# An antibody interface on a Bacillota cadherin-like domain

The binder, an antibody Fv, covered an acidic loop and the neighboring strands of a dystroglycan-type cadherin-like domain-containing protein from Bacillota. This surface mixed carboxylates with exposed hydrophobic side chains. All structures and binding effects were evaluated by computation rather than measured.

Target: MEKIEFISNDDKQLFENKGEPPVCEAPDETQPAYIGIPFSIDIIISDPDGEITEVEVVNFPPWASLNMLTELPAADAIASISGSPGPDDEGFYDMSIVATDNDGNQTTSSLKIKVTDYGFSDDPPGVA

Starting design: VH: EVQLVESGGGLVQPGGSLRLSCAASGFTFSNYEMTWVRQAPGKGLEWVSVIYLKDRKYYADSVKGRFTISRHNSKNTLFLQMNSLRAEDTAVYYCARNDNVLGMDVWGQGTTVTVSS VL: DIQMTQSPSSLSASVGDRVTITCRASQSIDKFLNWYQQKPGKAPKLLIFAADHLQTGAPSRFSGSGSGTDFTLTISSLQPEDFATYYCQQYLSAFSTTFGQGTKLEIK

The predicted pose of the binder on its target:
């Protein structure tokens, strides 16, 4: 078992050359999804001066999964969050996408999805 | 109604440039990823480029370095700047919006680009 | 790259016939498969989404089926206005989405 040295708050200056944190590009607006219909969204994750090593989702909807379309590590990555909500999945979901770069920097972005019945008043945004 | 209308096509010599526009109406343009698809005469549909909500851009290998996709959200307009045009770029160019459920559900009627000496 | 292969490339059929067009993906795309109808000189129109959901306004004689890699578009009773080219498309991602090569349907 390797010993892990504890890094104090005063040692944070030793990491100022870690570079910039990742950028996670999730939409700001709540995304519509529908019972019984497949949903998929691309999330763009990039590191300005390094590589993305890990992408994690917190508060994942039970009907969705993460698929990395880009093999990590990579400077630019596309993550797919997709699934088919079931009849009992109607509601609002607020999940967090956490991206980690090769220097241990992290960024967290919110992704919001509202699941309703298809063909009712909750048509996709922008339908006149 | 939801509409996309392309413009800016024409006849151009090899090595020339054109800028295509796609005017969007009837939906909140800034909420949608937007795509260009082209179709050479008598051929199938070929994906060209996508622009994401926060301006991340991707291109087909055949156009990388020559084409630039862009958008102006306050004017509901998508653009394709085409430089160093080649005969094989001759096609009808369509813009389409991407929906997370329906895919490319709305297409414009297309604008024709002809690259000929 | 996910390659989409349609069969047949072209097809002649009579009004009233049942027509079947197939599409195969090189890897699983779940149900992220669209069918488009394109008439000469016109833009493609979305006909079927999510492999088997009829788009609003599309005639009920059109249906889709499949999941994973093998997909089918069926026209139950061919009409003269169905003369068109049909394309499948995987839309698992907006990045590098791919189309089948098309199936040209000609009415005898």
């Amino acid at each position: 078992m390797e010993k892990i040295e504890f890094i104090s708050n005063d040692d944070k200056q030793l990491f100022e050359n870690k570079g910039e944190p990742p950028v996670c590009e999730a939409p700001d607006e709540t995304q519509p999804a529908y019972i019984g219909i497949p949903f998929s969204i691309d999330i763009i994750i990039s590191d300005p001066d390094g590589e993305i090593t890990e992408v994690e989702v917190v508060n994942f909807p039970p009907w969705a999964s993460l698929n990395m379309l880009t093999e990590l590590p990579a400077a630019d990555a596309i993550a797919s969050i997709s699934g088919s909500p079931g009849p009992d999945d109607e509601g609002f979901y607020d999940m967090s996408i956490v991206a980690t770069d090769n220097d241990g920097n992290q960024t967290t972005s919110s992704l919001k999805i509202k699941v309703t019945d298809y063909g009712f008043s909750d048509d996709p945004p922008g339908v006149a | 109604e939801v509409q996309l209308v392309e413009s800016g096509g024409g006849l151009v010599q090899p090595g020339g440039s054109l800028r295509l526009s796609c005017a969007a109406s009837g939906f909140t343009f800034s909420n949608y990823e937007m795509t260009w698809v082209r179709q050479a005469p008598g051929k199938g549909l070929e994906w060209v480029s996508v622009i994401y909500l926060k301006d991340r851009k991707y291109y087909a290998d055949s156009v990388k370095g020559r084409f630039t996709i862009s958008r102006h959200n306050s004017k509901n307009t998508l653009f394709l700047q085409m430089n160093s045009l080649r005969a094989e770029d001759t096609a009808v160019y369509y813009c389409a919006r991407n929906d997370n459920v329906l895919g490319m559900d709305v297409w414009g009627q297309g604008t024709t680009v002809t690259v000929s000496s | 790259d996910i390659q989409m292969t349609q069969s047949p490339s072209s097809l002649s059929a009579s009004v009233g016939d049942r027509v079947t067009i197939t599409c195969r993906a090189s890897q699983s795309i779940d149900k992220f498969l669209n069918w488009y109808q394109q008439k000469p000189g016109k833009a493609p129109k979305l006909l079927i989404f999510a492999a088997d959901h009829l788009q609003t306004g599309a005639p009920s004689r059109f249906s889709g089926s499949g999941s994973g890699t093998d997909f089918t578009l069926t026209i139950s009773s061919l009409q003269p206005e169905d003369f068109a080219t049909y394309y499948c498309q995987q839309y698992l991602s907006a990045f590098s989405t791919t189309f089948g090569q098309g199936t040209k349907l000609e009415i005898k």

Numbering runs sequentially along each chain, not by an antibody scheme.

## The heavy-chain loops

Trial 1 combined heavy-chain F to Y at position 27 with D to E at position 99. Neither original residue steadily touched the target. In simulations, the variant was predicted to bind far less favorably than the starting design. No reliable binding geometry emerged, and direct contacts did not explain the loss.

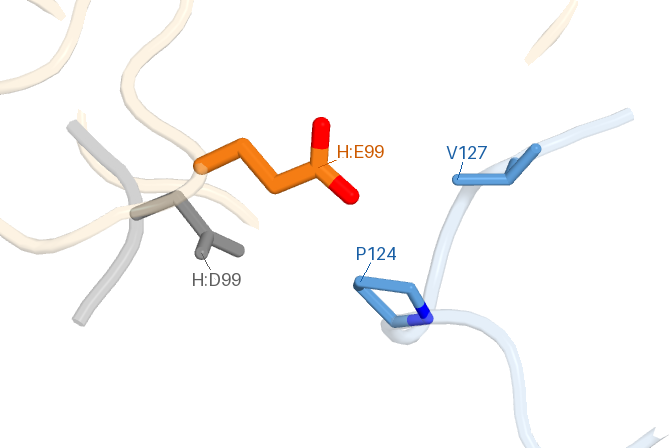
Heavy-chain D to E at position 99, overlaid on the earlier pose near target P124 and V127, with the old side chain gray, the new one orange and target residues blue. Each close-up shows one of several predicted models, with close polar atoms joined by dashes; some don't hold up in repeat predictions, and the text doesn't count them.

Trial 2 made heavy-chain G to R at position 26 and Y to R at position 52. G26 had no stable contact, whereas Y52, in CDR-H2, hydrogen-bonded to target D42 and lay against D42 and I44. So edited, the binder was predicted to bind far less strongly. Its placement was uncertain. Arginine might complement D42, but may have replaced the flat ring poorly.

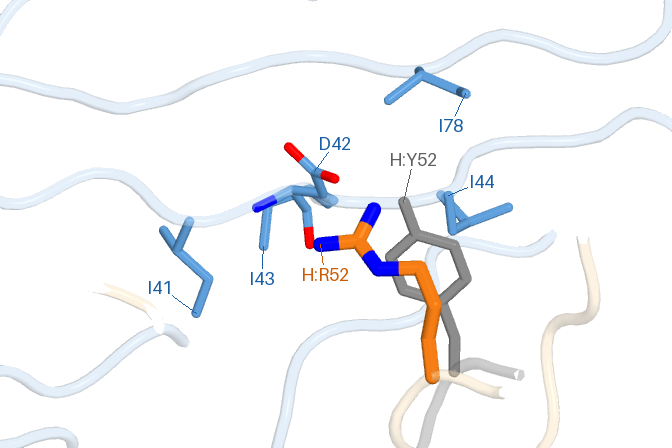
Heavy-chain Y to R at position 52, overlaid on the earlier pose beside target D42 and I44.

Trial 3 paired heavy-chain Y to N at position 32, which had no steady contact, with Y to F at position 52, the partner of target D42 and I44. The pair was a large predicted downgrade. F52 kept the packing but lost the hydrogen bond, and heavy-chain K54 lost its bonds to target A26 and D28. Removing the Y32 ring may also have unsettled the loops, so the cause remained unresolved.

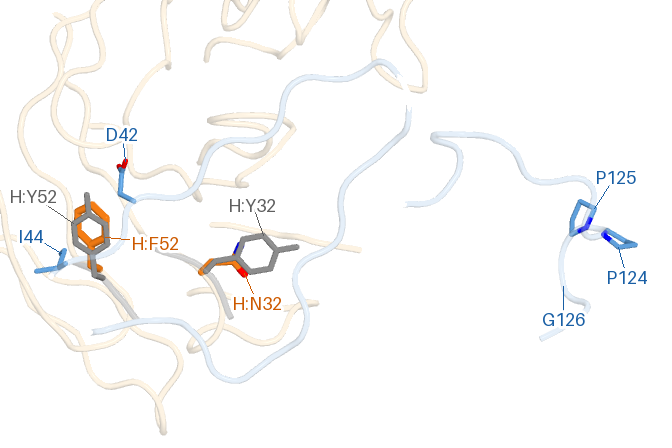
Heavy-chain Y to F at position 52 and Y to N at position 32, with target D42, I44 and P124 to G126.

Trial 4 introduced heavy-chain R to S at position 56 and Y to F at position 58. R56 formed salt bridges with target E25 and D76, hydrogen-bonded to S46 and touched I44; Y58 rested on target I44 and I78. The variant's computed binding was more favorable, and both mutations were carried forward. S56 hydrogen-bonded to target E25 through backbone and side chain, while F58 kept the ring's packing. Compact hydrogen bonds may have served as well as a flexible arginine's salt bridges, although neither mutation was isolated.

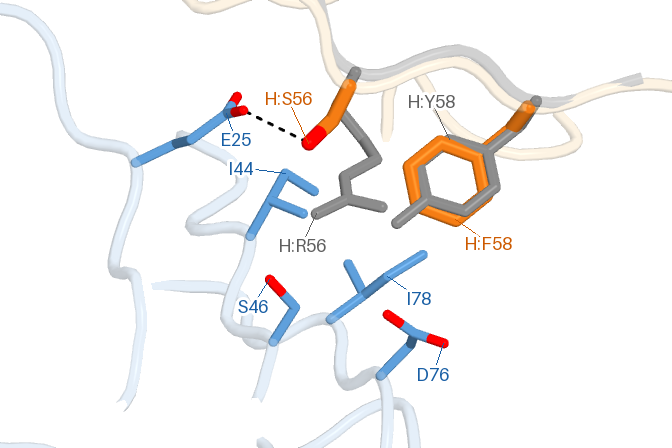
Heavy-chain R to S at position 56 and Y to F at position 58, with target E25, I44, S46, D76 and I78.

## The hydrophobic patches

Trial 5 made light-chain H to K at position 53 and F to E at position 95. H53 had touched target I37, and F95, in CDR-L3, target I78. With these mutations, binding was expected to be far weaker than for the best design so far. The complex could not be modelled with confidence. Both changes put charge against an isoleucine, plausibly at a cost in shedding water.

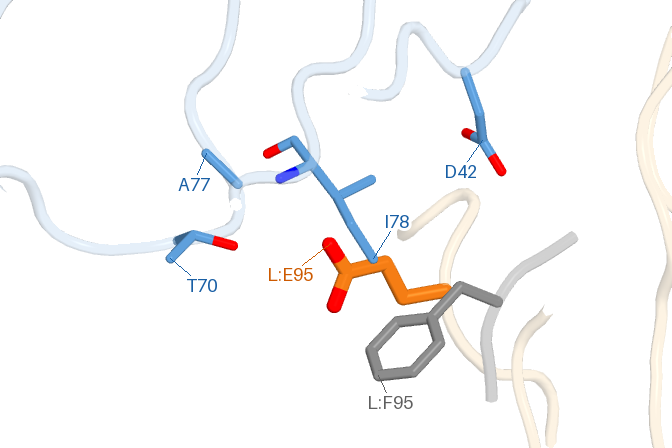
Light-chain F to E at position 95, overlaid on the earlier pose near target D42 and I78.

Trial 6 combined heavy-chain V to M at position 101, which lay against target Y34, with light-chain F to R at position 95, beside target I78. This amounted to a large downgrade in predicted binding. No dependable pose resulted. Charge at position 95 was again a suspect, although the longer methionine could have crowded its site.

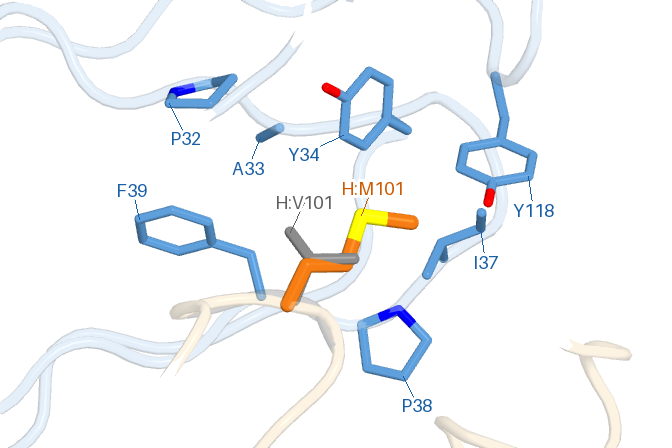
Heavy-chain V to M at position 101, overlaid on the earlier pose among target Y34, I37 and F39.

Trial 7 tested light-chain K to G at position 31 and A to S at position 94. K31 leaned on target P38, and the A94 backbone hydrogen-bonded to target D42. In simulations, the variant was predicted to bind more favorably, and it became the best design so far. G31 only grazed P38, S94 kept the backbone bond, and light-chain F95 gained contact with target L69. A slight repositioning of CDR-L3 may have helped.

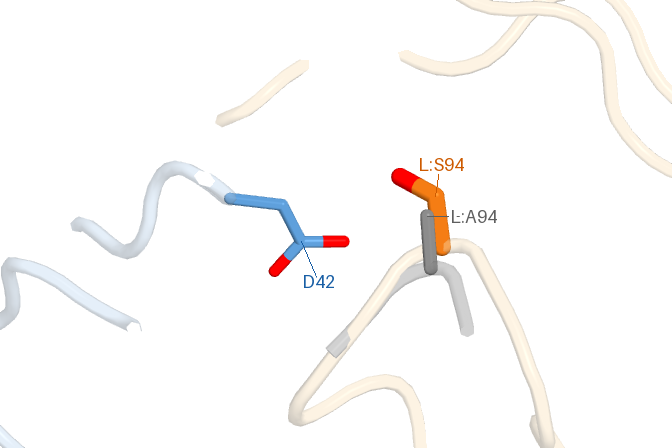
Light-chain A to S at position 94, beside target D42.

## CDR-H2 and the acidic loop

Trial 8 made heavy-chain Y to H at position 52 and K to N at position 54. Y52 engaged target D42 and I44, while K54 hydrogen-bonded to target E25 and A26 and formed a salt bridge with D28. The edited binder was predicted to bind far less strongly. Its position was poorly defined. A smaller, more polar ring and a lost positive charge could each have contributed.

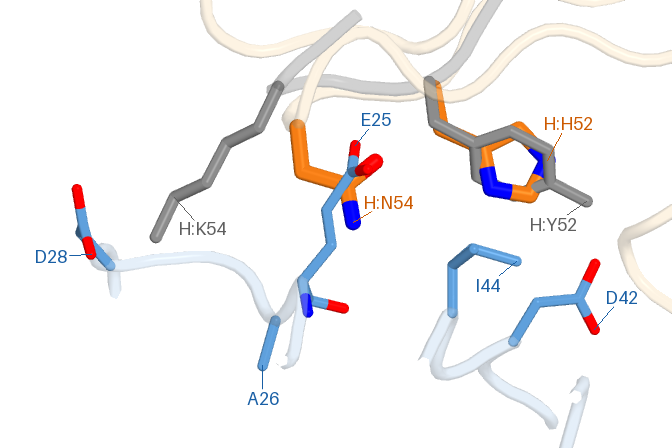
Heavy-chain Y to H at position 52 and K to N at position 54, overlaid on the earlier pose with target E25, D28, D42 and I44.

Trial 9 paired heavy-chain K to R at position 54, on the acidic loop, with N to Q at position 100. N100, in CDR-H3, hydrogen-bonded to target Q31 and packed against F39 and I41. The result was a predicted downgrade. R54 reproduced the lysine's contacts, but Q100 retained only I41, suggesting that the longer amide fitted poorly.

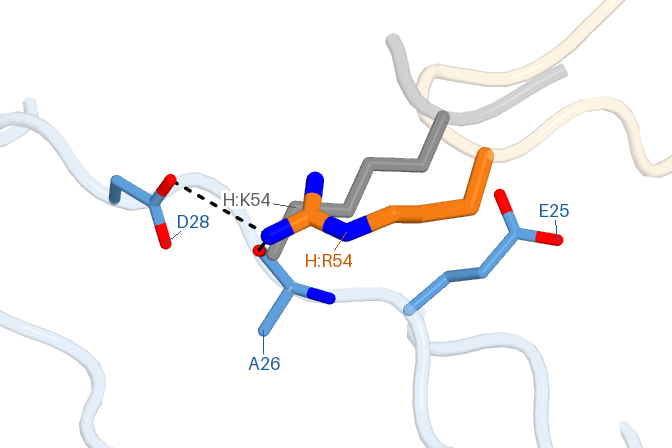
Heavy-chain K to R at position 54, with target E25, A26 and D28.

## The flanks of the interface

Trial 10 introduced light-chain G to R at position 31, which skimmed target P38, and F to L at position 49, a framework residue covering target I37 and Y118. The variant's modelled binding was far less favorable. R31 gained P38 packing and a hydrogen bond to the target G36 backbone, but L49 no longer reached Y118, and heavy-chain S56 lost its backbone bond to target E25. The missing aromatic contact may have mattered, as may renewed bulk at position 31.

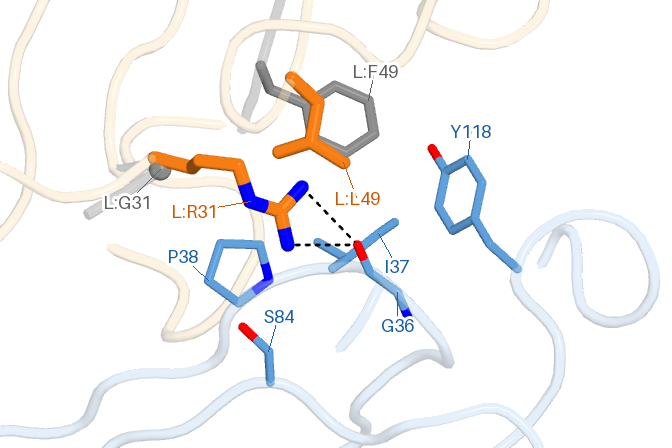
Light-chain F to L at position 49 and G to R at position 31, with target G36, I37, P38 and Y118.

Trial 11 combined heavy-chain L to M at position 53, against target P27, with light-chain F to S at position 95, against target L69 and I78. So modified, the binder was expected to bind about as strongly, and neither mutation was kept. M53 preserved the P27 contact, while S95 merely brushed target D42 and I78. The ring at position 95 thus appeared dispensable.

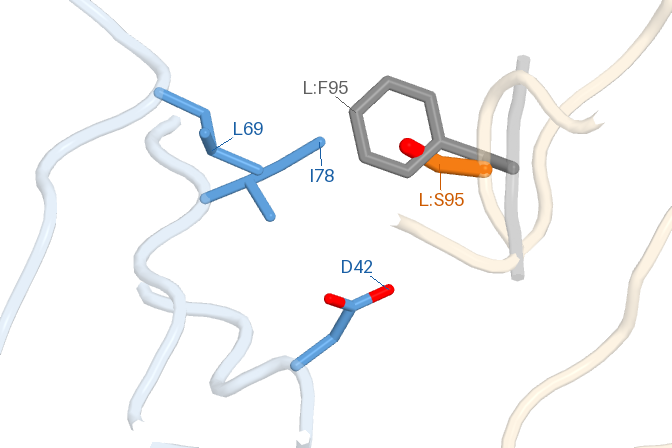
Light-chain F to S at position 95, with target D42, L69 and I78.

Trial 12 made heavy-chain N to L at position 31, which lightly touched target E29, and L to M at position 53, beside target P27. The pair was roughly neutral for predicted binding and was not retained. L31 packed against target E29 and G126, and M53 stayed on P27. Lost backbone bonds from heavy-chain K54 and S56 to target E25 may have offset the added packing.

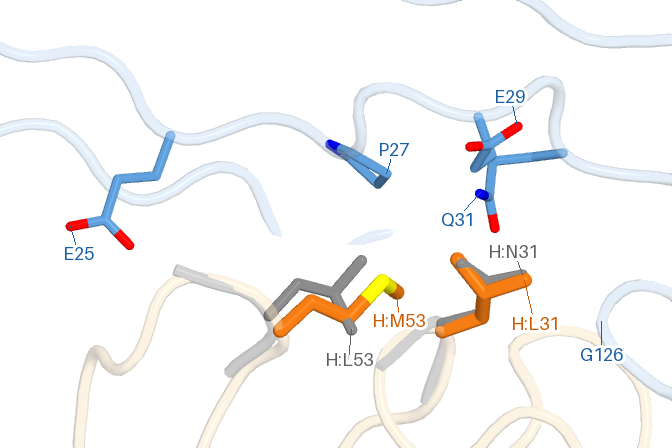
Heavy-chain N to L at position 31 and L to M at position 53, with target P27, E29 and G126.

Trial 13 tested heavy-chain S to G at position 56 and light-chain F to Y at position 95. S56 engaged target E25 and I44, and F95 target L69 and I78. In simulations, predicted binding was about as favorable, leaving the best design so far unchanged. G56 kept only the backbone bond to E25, and Y95 touched only I78. The serine side chain seemed nonessential, unless tyrosine compensated for it.

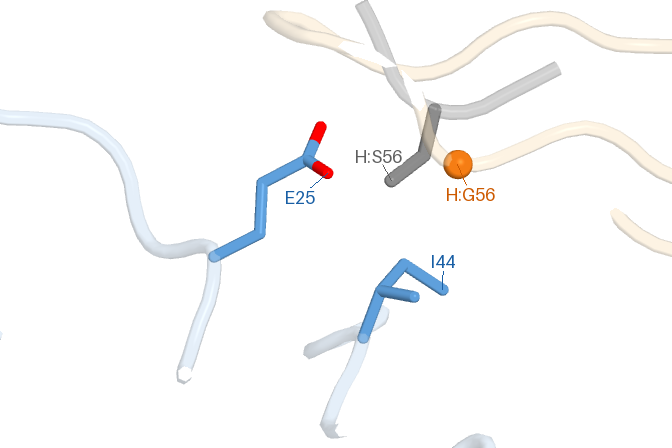
Heavy-chain S to G at position 56, with target E25 and I44.

Trial 14 paired heavy-chain E to P at position 33, which had no steady contact, with light-chain F to Y at position 95, on target L69 and I78. With these mutations, binding was predicted to be stronger, and both were carried forward. Y95 kept both contacts, and P33 made none. Heavy-chain T28 gained a hydrogen bond to target E29 and heavy-chain N31 reached target P27, although heavy-chain K54 released target A26 and D28. Proline may have reshaped CDR-H1 while removing a negative charge near an acidic surface, but its effect was not isolated.

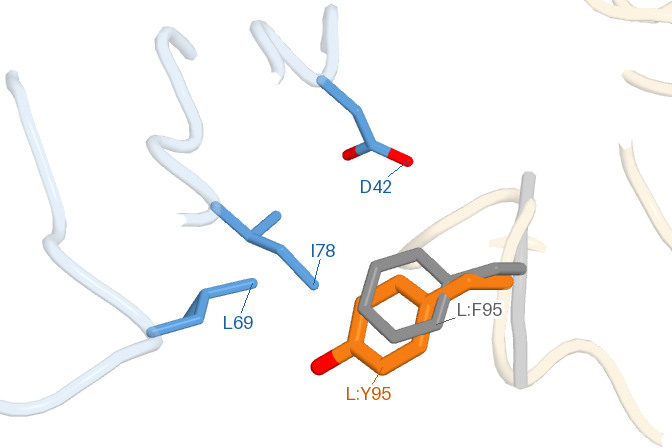
Light-chain F to Y at position 95, with target D42, L69 and I78.

Trial 15 made heavy-chain Y to F at position 52 and light-chain S to F at position 93. Both original residues hydrogen-bonded to target D42, and Y52 also packed on D42 and I44. The change was about neutral in the model and was not adopted. Both bonds disappeared, but F52 kept I44, F93 reached target L69, and light-chain S94 gained a side-chain bond to D42. That replacement may have compensated, suggesting that the Y52 hydroxyl was not indispensable.

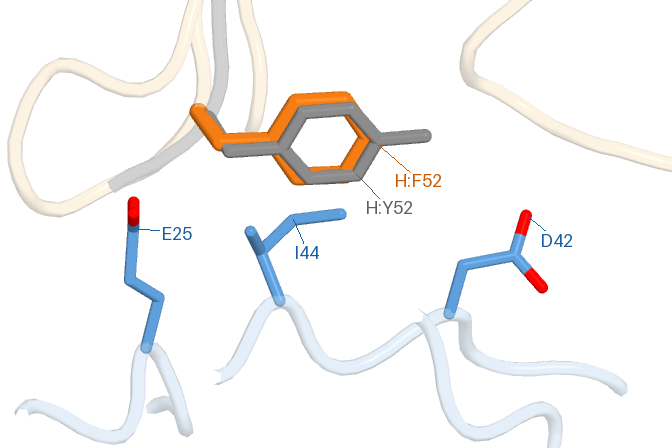
Heavy-chain Y to F at position 52, with target E25, D42 and I44.

## The assembled interface

The best design overall came from trial 14 and was predicted to bind far better than the start. It carried heavy-chain P33, S56 and F58 and light-chain G31, S94 and Y95.

Final design: VH: EVQLVESGGGLVQPGGSLRLSCAASGFTFSNYPMTWVRQAPGKGLEWVSVIYLKDSKFYADSVKGRFTISRHNSKNTLFLQMNSLRAEDTAVYYCARNDNVLGMDVWGQGTTVTVSS VL: DIQMTQSPSSLSASVGDRVTITCRASQSIDGFLNWYQQKPGKAPKLLIFAADHLQTGAPSRFSGSGSGTDFTLTISSLQPEDFATYYCQQYLSSYSTTFGQGTKLEIK

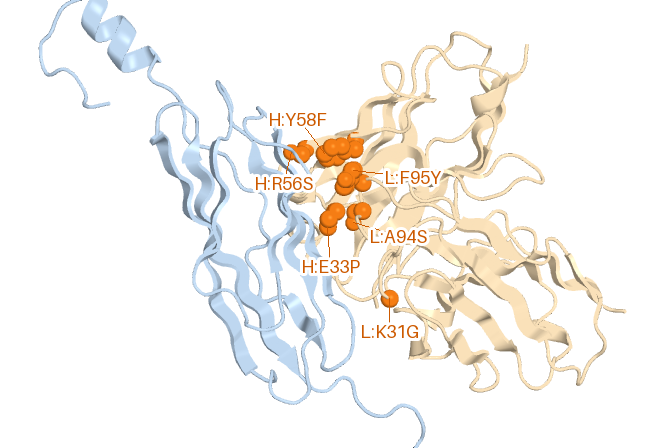
The final complex, with the target pale blue, the binder pale orange and side chains differing from the start as orange spheres.

## What the target wants

The predictions favored hydrogen bonds to the target's acidic loop, with heavy-chain positions 53, 54 and 56 offering backbone to E25 and the small polar T28 and N31 meeting E29. Target D42 suited hydrogen-bond donors from heavy-chain Y52 and light-chain S93 and S94, while the short amide of heavy-chain N100 fitted target Q31 and S40.

The favored designs covered hydrophobic patches with rings: heavy-chain positions 52 and 58 on target I44, light-chain F32 on target P38 and F39, and light-chain F49 on target I37 and Y118. Compact heavy-chain V101 met target Y34. Light-chain position 95, beside target L69 and I78, accepted uncharged residues, whether aromatic or small.

Since mutations came in pairs, the cautions remain inferences. The predictions disfavored charge at light-chain positions 53 and 95, arginine or histidine at heavy-chain position 52, a longer amide at heavy-chain position 100, and loss of the light-chain F49 ring. Even on this acidic target, extra salt bridges were no guarantee of stronger predicted binding.